Biochemist: The target is an HTH LytTR-type domain-containing protein from Emticicia.

Target sequence: MLKDFKSYSQDIVYLKADINYTEFYMVDGKKILSTSTLKHHEADERLKDFLRVSKSYLVNKLYIGQYRAHHKDVRIYLTNGYEIKVARRRSVAIKRILQNVPRVNFGA

Starting minibinder: FLGDFPYFIADDIDSFIEFMDYLEAYRRSGGSEREYQRAKRRIRKHYRKYRRRYPKKMREYERERERRREREREE

Computed backbone of the complex, before any changes:
């Protein structure tokens, strides 16, 4: 179904690593499974604007609405209301990136 | 798993059956038995889900798969 899609990044909210596959969570609410790792997909040029926020999550910046940060406890909130915890070791880098995305709100 | 390129499986029974057929073709074409068995283990959760939700369609697929395997043994 998604074997050849040129505009597909706009249709993807986030990717989640599972033990067996990588799950693509789509804007229409559907889930697509990939036989490849999150690391493999992270290297895909079509997903260059996604943020690796933890071992398990690669998130489309387009759908990040807000974030909260207290020291190294950083959480992002997607436009659909979903909350994702940023890995502690990535918190400084991710916070810096999110501060520079104009539409993303701190603490809201 | 099963190579360098991702295979995408939509969350519906027909897409899942298509992937299971791909696994059988991989095996028939001389693919690694180790990788085939690994793939079967990785999809086990979804296989059980579809077997439970669509028992008639999954049983039909299983019968057709067995008939295909029998033809292969006779040749």
């Amino acid at each position: 179904m998604l074997k050849d899609f040129k505009s597909y990044s706009q249709d993807i909210v986030y990717l989640k690593a599972d033990i067996n596959y990588t799950e693509f969570y789509m804007v229409d609410g559907k889930k697509i499974l990939s036989t490849s790792t999150l690391k493999h997909h992270e290297a895909d040029e079509r997903l260059k604007d996604f943020l690796r926020v933890s071992k398990s999550y690669l998130v489309n910046k387009l759908y990040i609405g807000q974030y909260r940060a207290h020291h190294k406890d950083v959480r992002i909130y997607l436009t659909n209301g979903y909350e994702i915890k940023v890995a502690r070791r990535r918190s400084v880098a991710i916070k810096r990136i999110l501060q520079n995305v104009p539409r993303v709100n701190f603490g809201a | 798993f099963l190579g360098d390129f991702p295979y995408f499986i939509a969350d519906d029974i027909d897409s899942f059956i298509e992937f299971m057929d791909y696994l059988e073709a991989y095996r028939r074409s001389g693919g690694s038995e180790r990788e085939y068995q690994r793939a079967k283990r990785r999809i086990r959760k979804h296989y059980r889900k579809y077997r439970r939700r669509y028992p008639k369609k999954m049983r039909e697929y299983e019968r057709e798969r067995e008939r295909r395997r029998e033809r292969e043994r006779e040749e």

Structural biologist: Every structure here, and every verdict on whether binding rises, falls or holds, is computed rather than measured.

Biochemist: I'm curious whether A to T at binder position 39 leaves the target bound more firmly.

Structural biologist: No, far less firmly, by prediction. A39, in helix 2, has no steady target contact, yet the mutant cannot be placed reliably. The contacts don't explain why. The starting design remains the incumbent, our best so far.

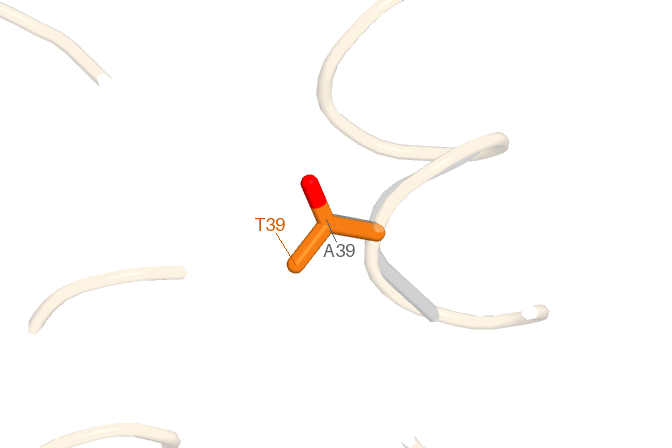
A to T at position 39, overlaid on the earlier pose, with the old side chain gray and the new orange; target residues, blue in close-ups, are too distant to appear. The close-ups each come from a single predicted structure, whose polar contacts are dashed; the text counts only contacts that most of the models share.

Biochemist: I'm worried D to R at position 11 might wreck binding. Should I be?

Structural biologist: Yes, binding is predicted to worsen greatly. Loop residue D11 grazes the target's K31, and with arginine no convincing complex emerges. A positive charge beside that lysine may be unwelcome.

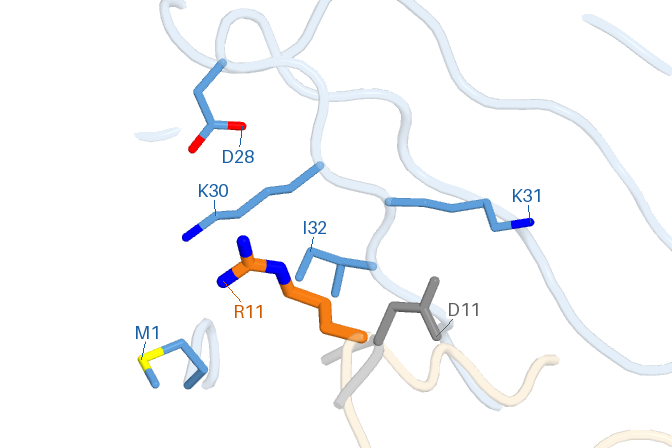
D to R at position 11, overlaid on the earlier pose, near target D28, K30 and K31.

Biochemist: Does F to Q at position 8 improve binding?

Structural biologist: No, predicted binding is far worse. In the binder's loop, F8 nestles against target L2, F5, F24, I32, S34 and H41. Polar glutamine probably suits that largely greasy patch poorly, and the pose becomes uncertain.

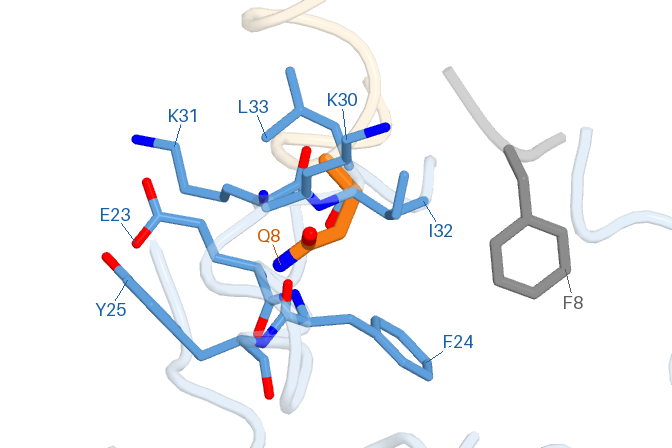
F to Q at position 8, overlaid on the earlier pose, near target F24, I32 and L33.

Biochemist: Would F to T at position 1 hold the target more firmly than the incumbent does?

Structural biologist: No, the predicted hold is much weaker. At the loop's free end, F1 rests against target Y21 and T35, with a backbone hydrogen bond to the latter. The mutant has no dependable placement, perhaps because this pose needs the ring's broad surface.

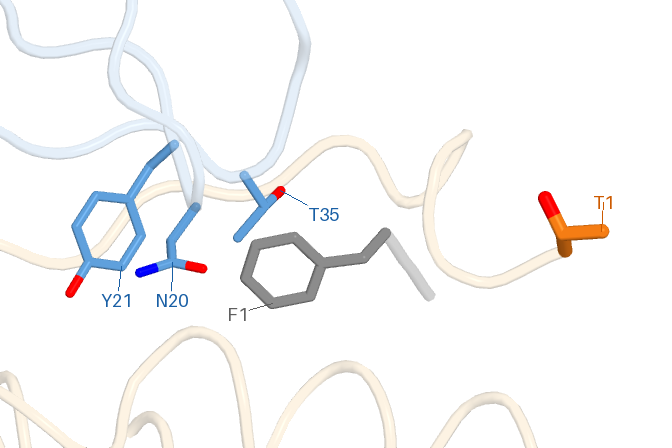
F to T at position 1, overlaid on the earlier pose, near target N20, Y21 and T35.

Biochemist: Should I worry about I to T at position 9?

Structural biologist: No, it is expected to enhance binding, and this mutant becomes the incumbent. Loop residue I9 shares a backbone hydrogen bond with target L33, whereas threonine only brushes target L2, K31 and I32, and the pose shifts. Binder F1 lets go of target T35, and binder P6 of target H41. Binder D4 gains a salt bridge to target K6 and a hydrogen bond to target H40, though it nears the target's like-charged D44. The benefit may lie in the overall rearrangement.

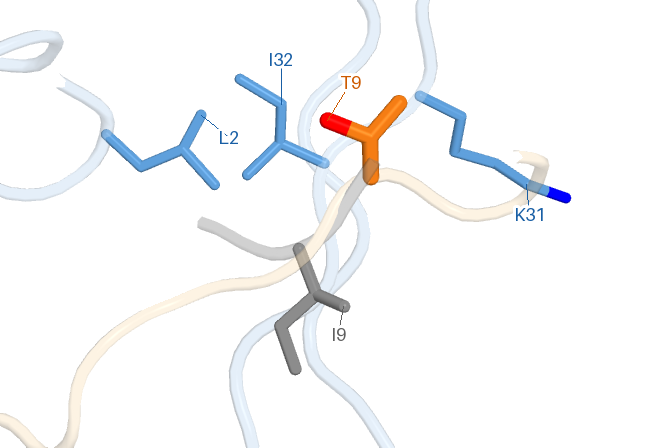
I to T at position 9, with the old binder overlaid on the new pose, near target L2, K31 and I32.

Biochemist: Quick question: does G to S at position 3 improve binding?

Structural biologist: No, predicted binding stays about the same, so glycine stays. G3, in the loop, skims target H40, while serine finds no lasting partner. Binder D4 gains a salt bridge to target R46, and binder H46 meets target Y21, without evident benefit.

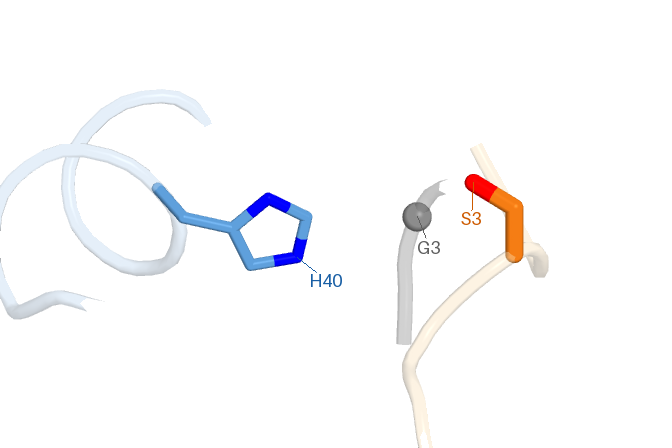
G to S at position 3, near target H40.

Biochemist: I'm curious whether A to T at position 39 gives a firmer hold on this incumbent.

Structural biologist: Yes, the predicted hold is firmer, and the edit is kept. Alanine hardly reaches target T35, while the larger threonine sits against it. Binder Y7 and H46 also gain packing with target K6 and Y21, respectively. This same edit fares badly in the starting design, so its value presumably depends on the pose that comes with binder T9.

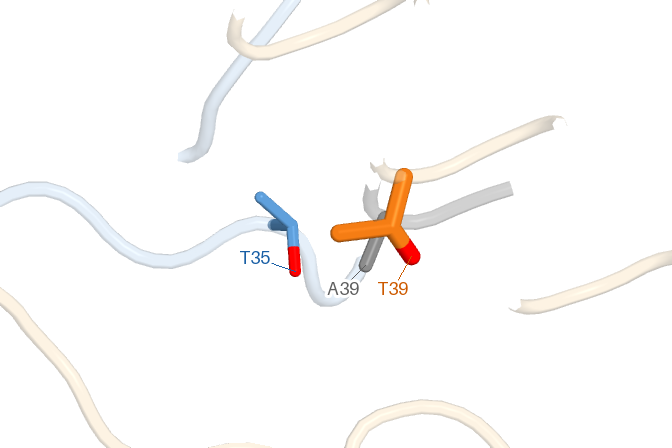
A to T at position 39, near target T35.

Biochemist: I'm worried about E to I at position 18 together with I to F at position 43. Should I be?

Structural biologist: Yes, predicted binding falls sharply. E18, in helix 1, touches target M1 and hydrogen-bonds to its backbone; I43, in helix 2, lightly contacts target Y21 and T35. The mutant has no trustworthy pose. A lost hydrogen bond or a crowding ring could be responsible, but the two can't be separated.

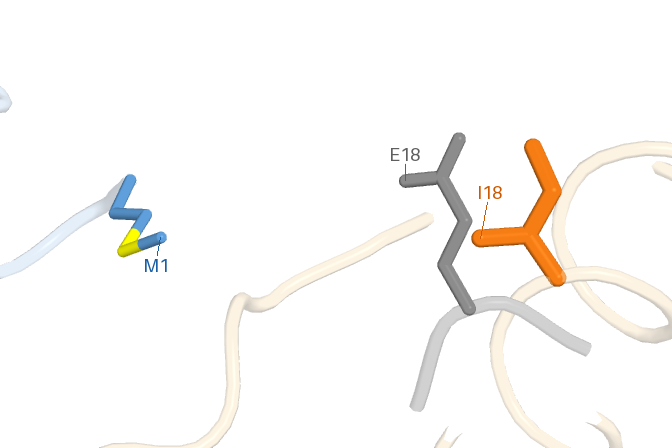
E to I at position 18, near target M1.

Biochemist: Do Y to M at position 7 and R to A at position 41 make it bind better?

Structural biologist: Yes, computed binding goes up, and both edits carry forward. Loop residue Y7 contacts target F5, K6, I32, L33, S34 and H41, hydrogen-bonding to that lysine. Methionine settles onto the target's strand residues F24, I32, L33 and S34, which may suit its flexible, nonpolar chain. Position 41, in helix 2, has no steady contact either way, and binder R42 loses a backbone hydrogen bond to target Y21. Neither edit can take sole credit.

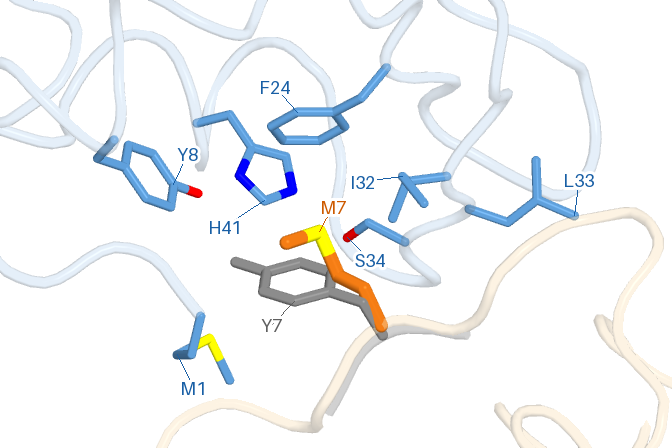
Y to M at position 7, near target F24, I32, L33 and S34.

Biochemist: Does H to F at position 46 leave the target more firmly bound?

Structural biologist: No, much less firmly in the prediction. H46, in helix 2, lies against target L33. Phenylalanine keeps that contact and adds target Y21, but binder F8 and I43 both lose their packing on that tyrosine. The larger ring may displace its neighbours.

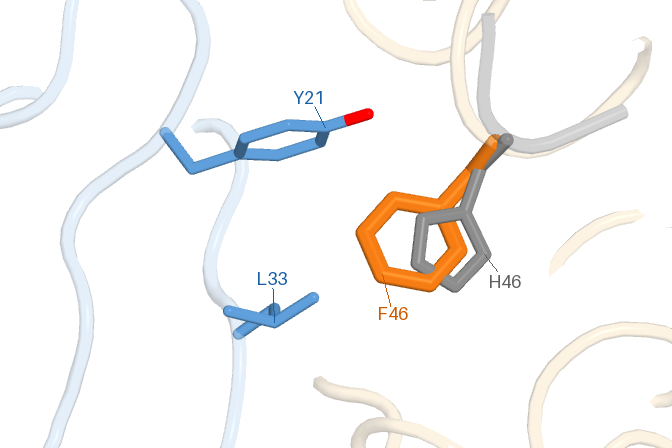
H to F at position 46, near target Y21 and L33.

Biochemist: Might R to T at position 42 wreck binding?

Structural biologist: It is predicted to worsen it. From helix 2, R42 hydrogen-bonds to the backbone of target I19 and leans on target N20. Threonine touches target N20, Y21 and T35 but loses the bond, probably for lack of reach. Elsewhere, binder P6 meets target L2, and binder D4 pairs with target K6 while nearing the negative target D44.

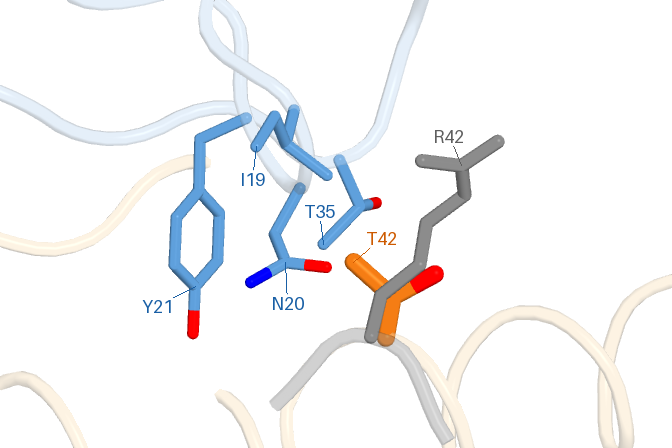
R to T at position 42, near target I19, N20, Y21 and T35.

Biochemist: Quick question: do A to I at position 10 and H to R at position 46 improve binding?

Structural biologist: No, modelled binding is far worse. Loop residue A10 fits against target K31 and L33, sharing a backbone hydrogen bond with the lysine, and binder H46 meets the same leucine. The mutant's placement is unreliable. Isoleucine could crowd the backbone pairing, or arginine could suit the leucine poorly; either edit may be to blame.

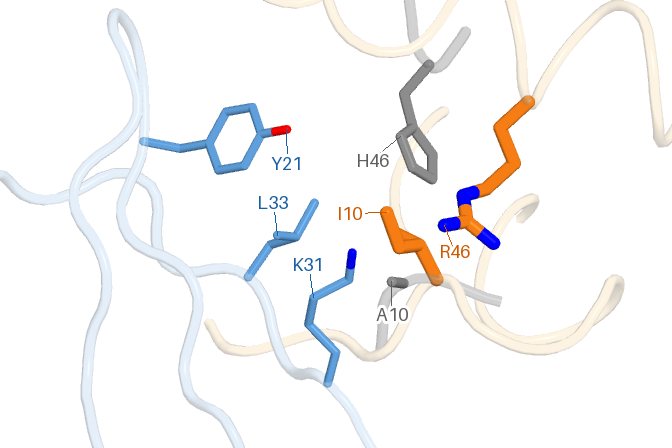
A to I at position 10 and H to R at position 46, near target Y21, K31 and L33.

Biochemist: I wonder whether M to I at position 7 grips the target more firmly than the incumbent.

Structural biologist: No, the expected grip is far weaker. Isoleucine keeps target I32, L33 and S34 but trades target F24 for M1 and L2, while binder D4 gains a salt bridge to target R46. Being hydrophobic seems insufficient here: the shorter, branched chain may not reach where methionine does.

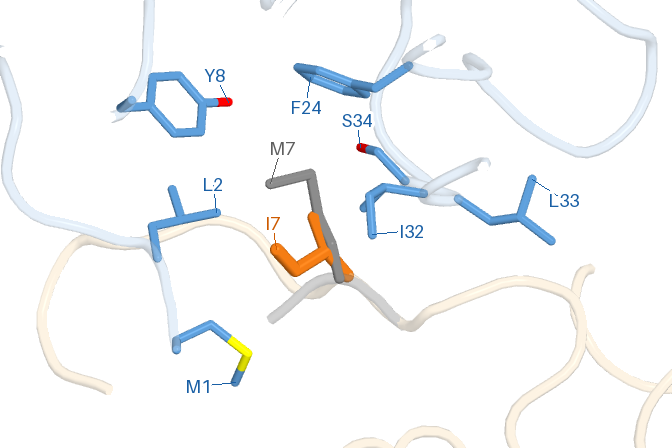
M to I at position 7, near target M1, L2, F24, I32, L33 and S34.

Biochemist: Should R to V at position 42 worry me?

Structural biologist: Yes, binding is predicted to worsen greatly. Like threonine, valine contacts target N20, Y21 and T35, loses the bond to target I19, and brings the same changes at binder D4 and P6. In addition, binder F8 and I43 come off target Y21, which may explain the larger drop.

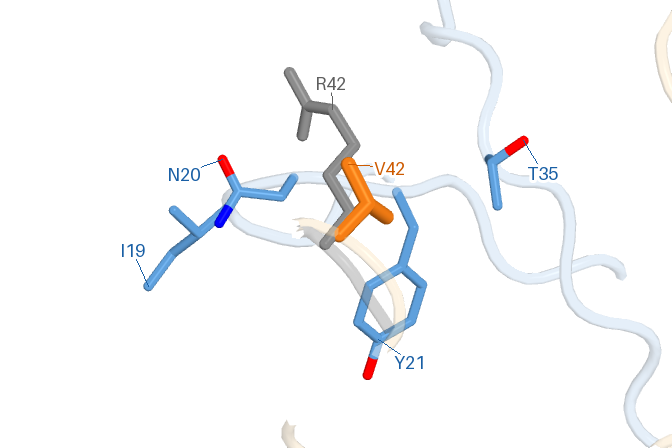
R to V at position 42, near target I19, N20, Y21 and T35.

Biochemist: Does I to L at position 43 make it bind better?

Structural biologist: No, predicted binding is worse. Both side chains rest on target Y21, so the contacts don't explain the difference.

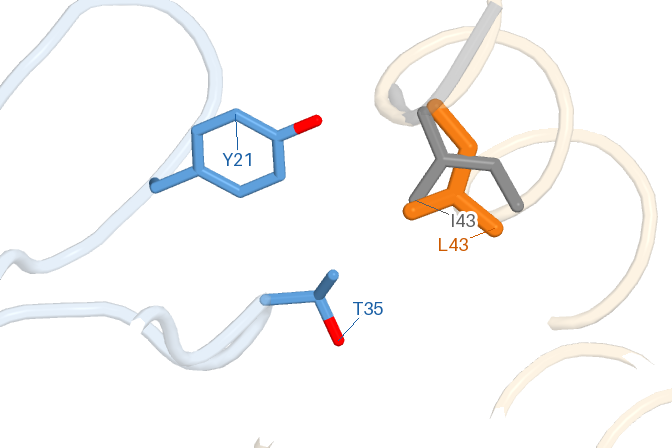
I to L at position 43, near target Y21 and T35.

Biochemist: Is the target held more firmly with M to D at position 7?

Structural biologist: No, far less firmly, as modelled. Methionine covers target F24, I32, L33 and S34, whereas aspartate yields no credible complex. Burying a short, charged side chain on that mostly nonpolar surface is probably costly.

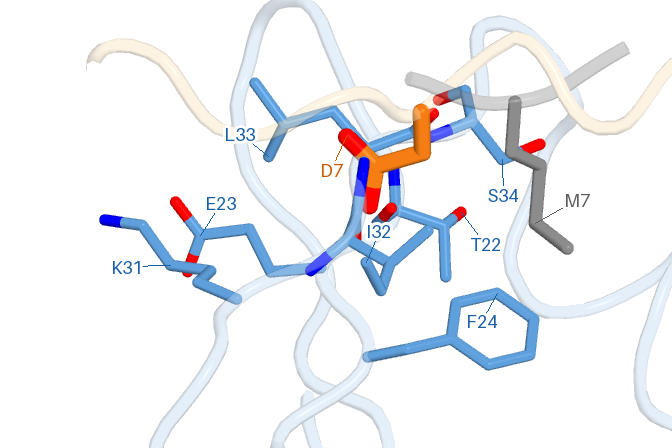
M to D at position 7, overlaid on the earlier pose, near target F24, I32, L33 and S34.

Biochemist: I'm worried F to S at position 19 might spoil binding. Should I be?

Structural biologist: Yes, a large loss is predicted. F19, in helix 1, presses on target T35, and with serine the pose is unresolved. The small polar group probably cannot replace the ring's packing, and may also unsettle the binder's fold.

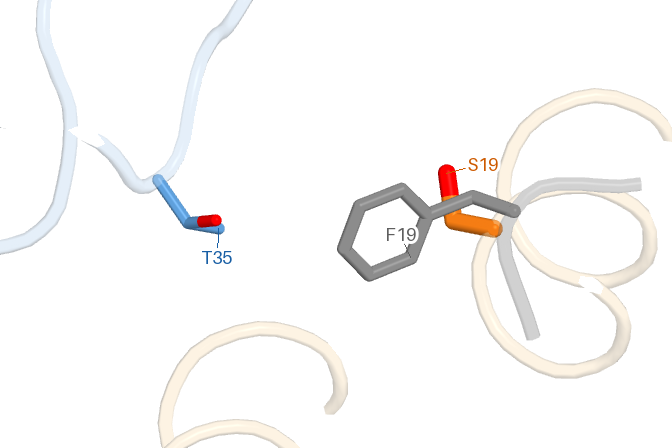
F to S at position 19, overlaid on the earlier pose, near target T35.

Biochemist: Which design comes out best overall?

Structural biologist: The one carrying I to T at position 9, A to T at position 39, Y to M at position 7 and R to A at position 41. It is predicted to bind far better than the start, with a confidently modelled interface.

Final sequence: FLGDFPMFTADDIDSFIEFMDYLEAYRRSGGSEREYQRTKARIRKHYRKYRRRYPKKMREYERERERRREREREE

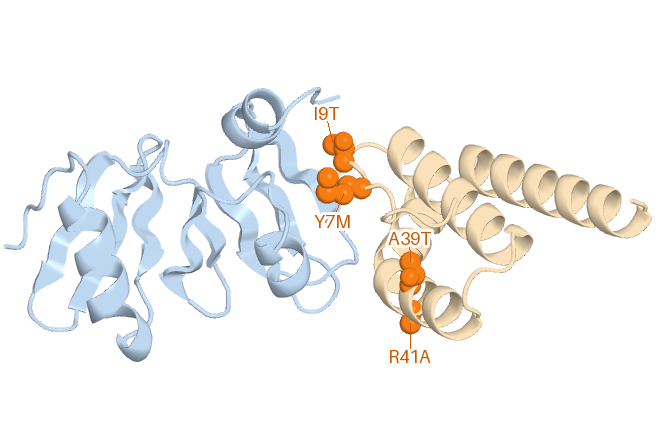
The whole final complex, with the target pale blue, the binder pale orange and side chains that differ from the start as orange spheres.

Biochemist: So what does this target want from a binder?

Structural biologist: The predictions favor a loop lying along the target's strand from K31 to S34, with binder F8 and A10 making backbone hydrogen bonds to target L33 and K31, respectively. In that loop they favor flexible, nonpolar methionine at position 7, reaching target F24, an aromatic ring at 8, and threonine at 9, against target I32. Position 10 may need to stay small, though its only edit comes paired with another.

From the binder's helices, they favor F19 and, in the shifted pose, T39 against target T35. They also favor a long arginine at 42 reaching the backbone of target I19, isoleucine at 43 on target Y21, and histidine at 46 on target L33.

They argue against aspartate or isoleucine at binder position 7, polar replacements for the rings at 8 and 19, short branched residues at 42, leucine at 43, phenylalanine at 46 and, at least in the starting pose, arginine at 11. Shape and reach appear to matter more here than simply adding hydrophobic contacts.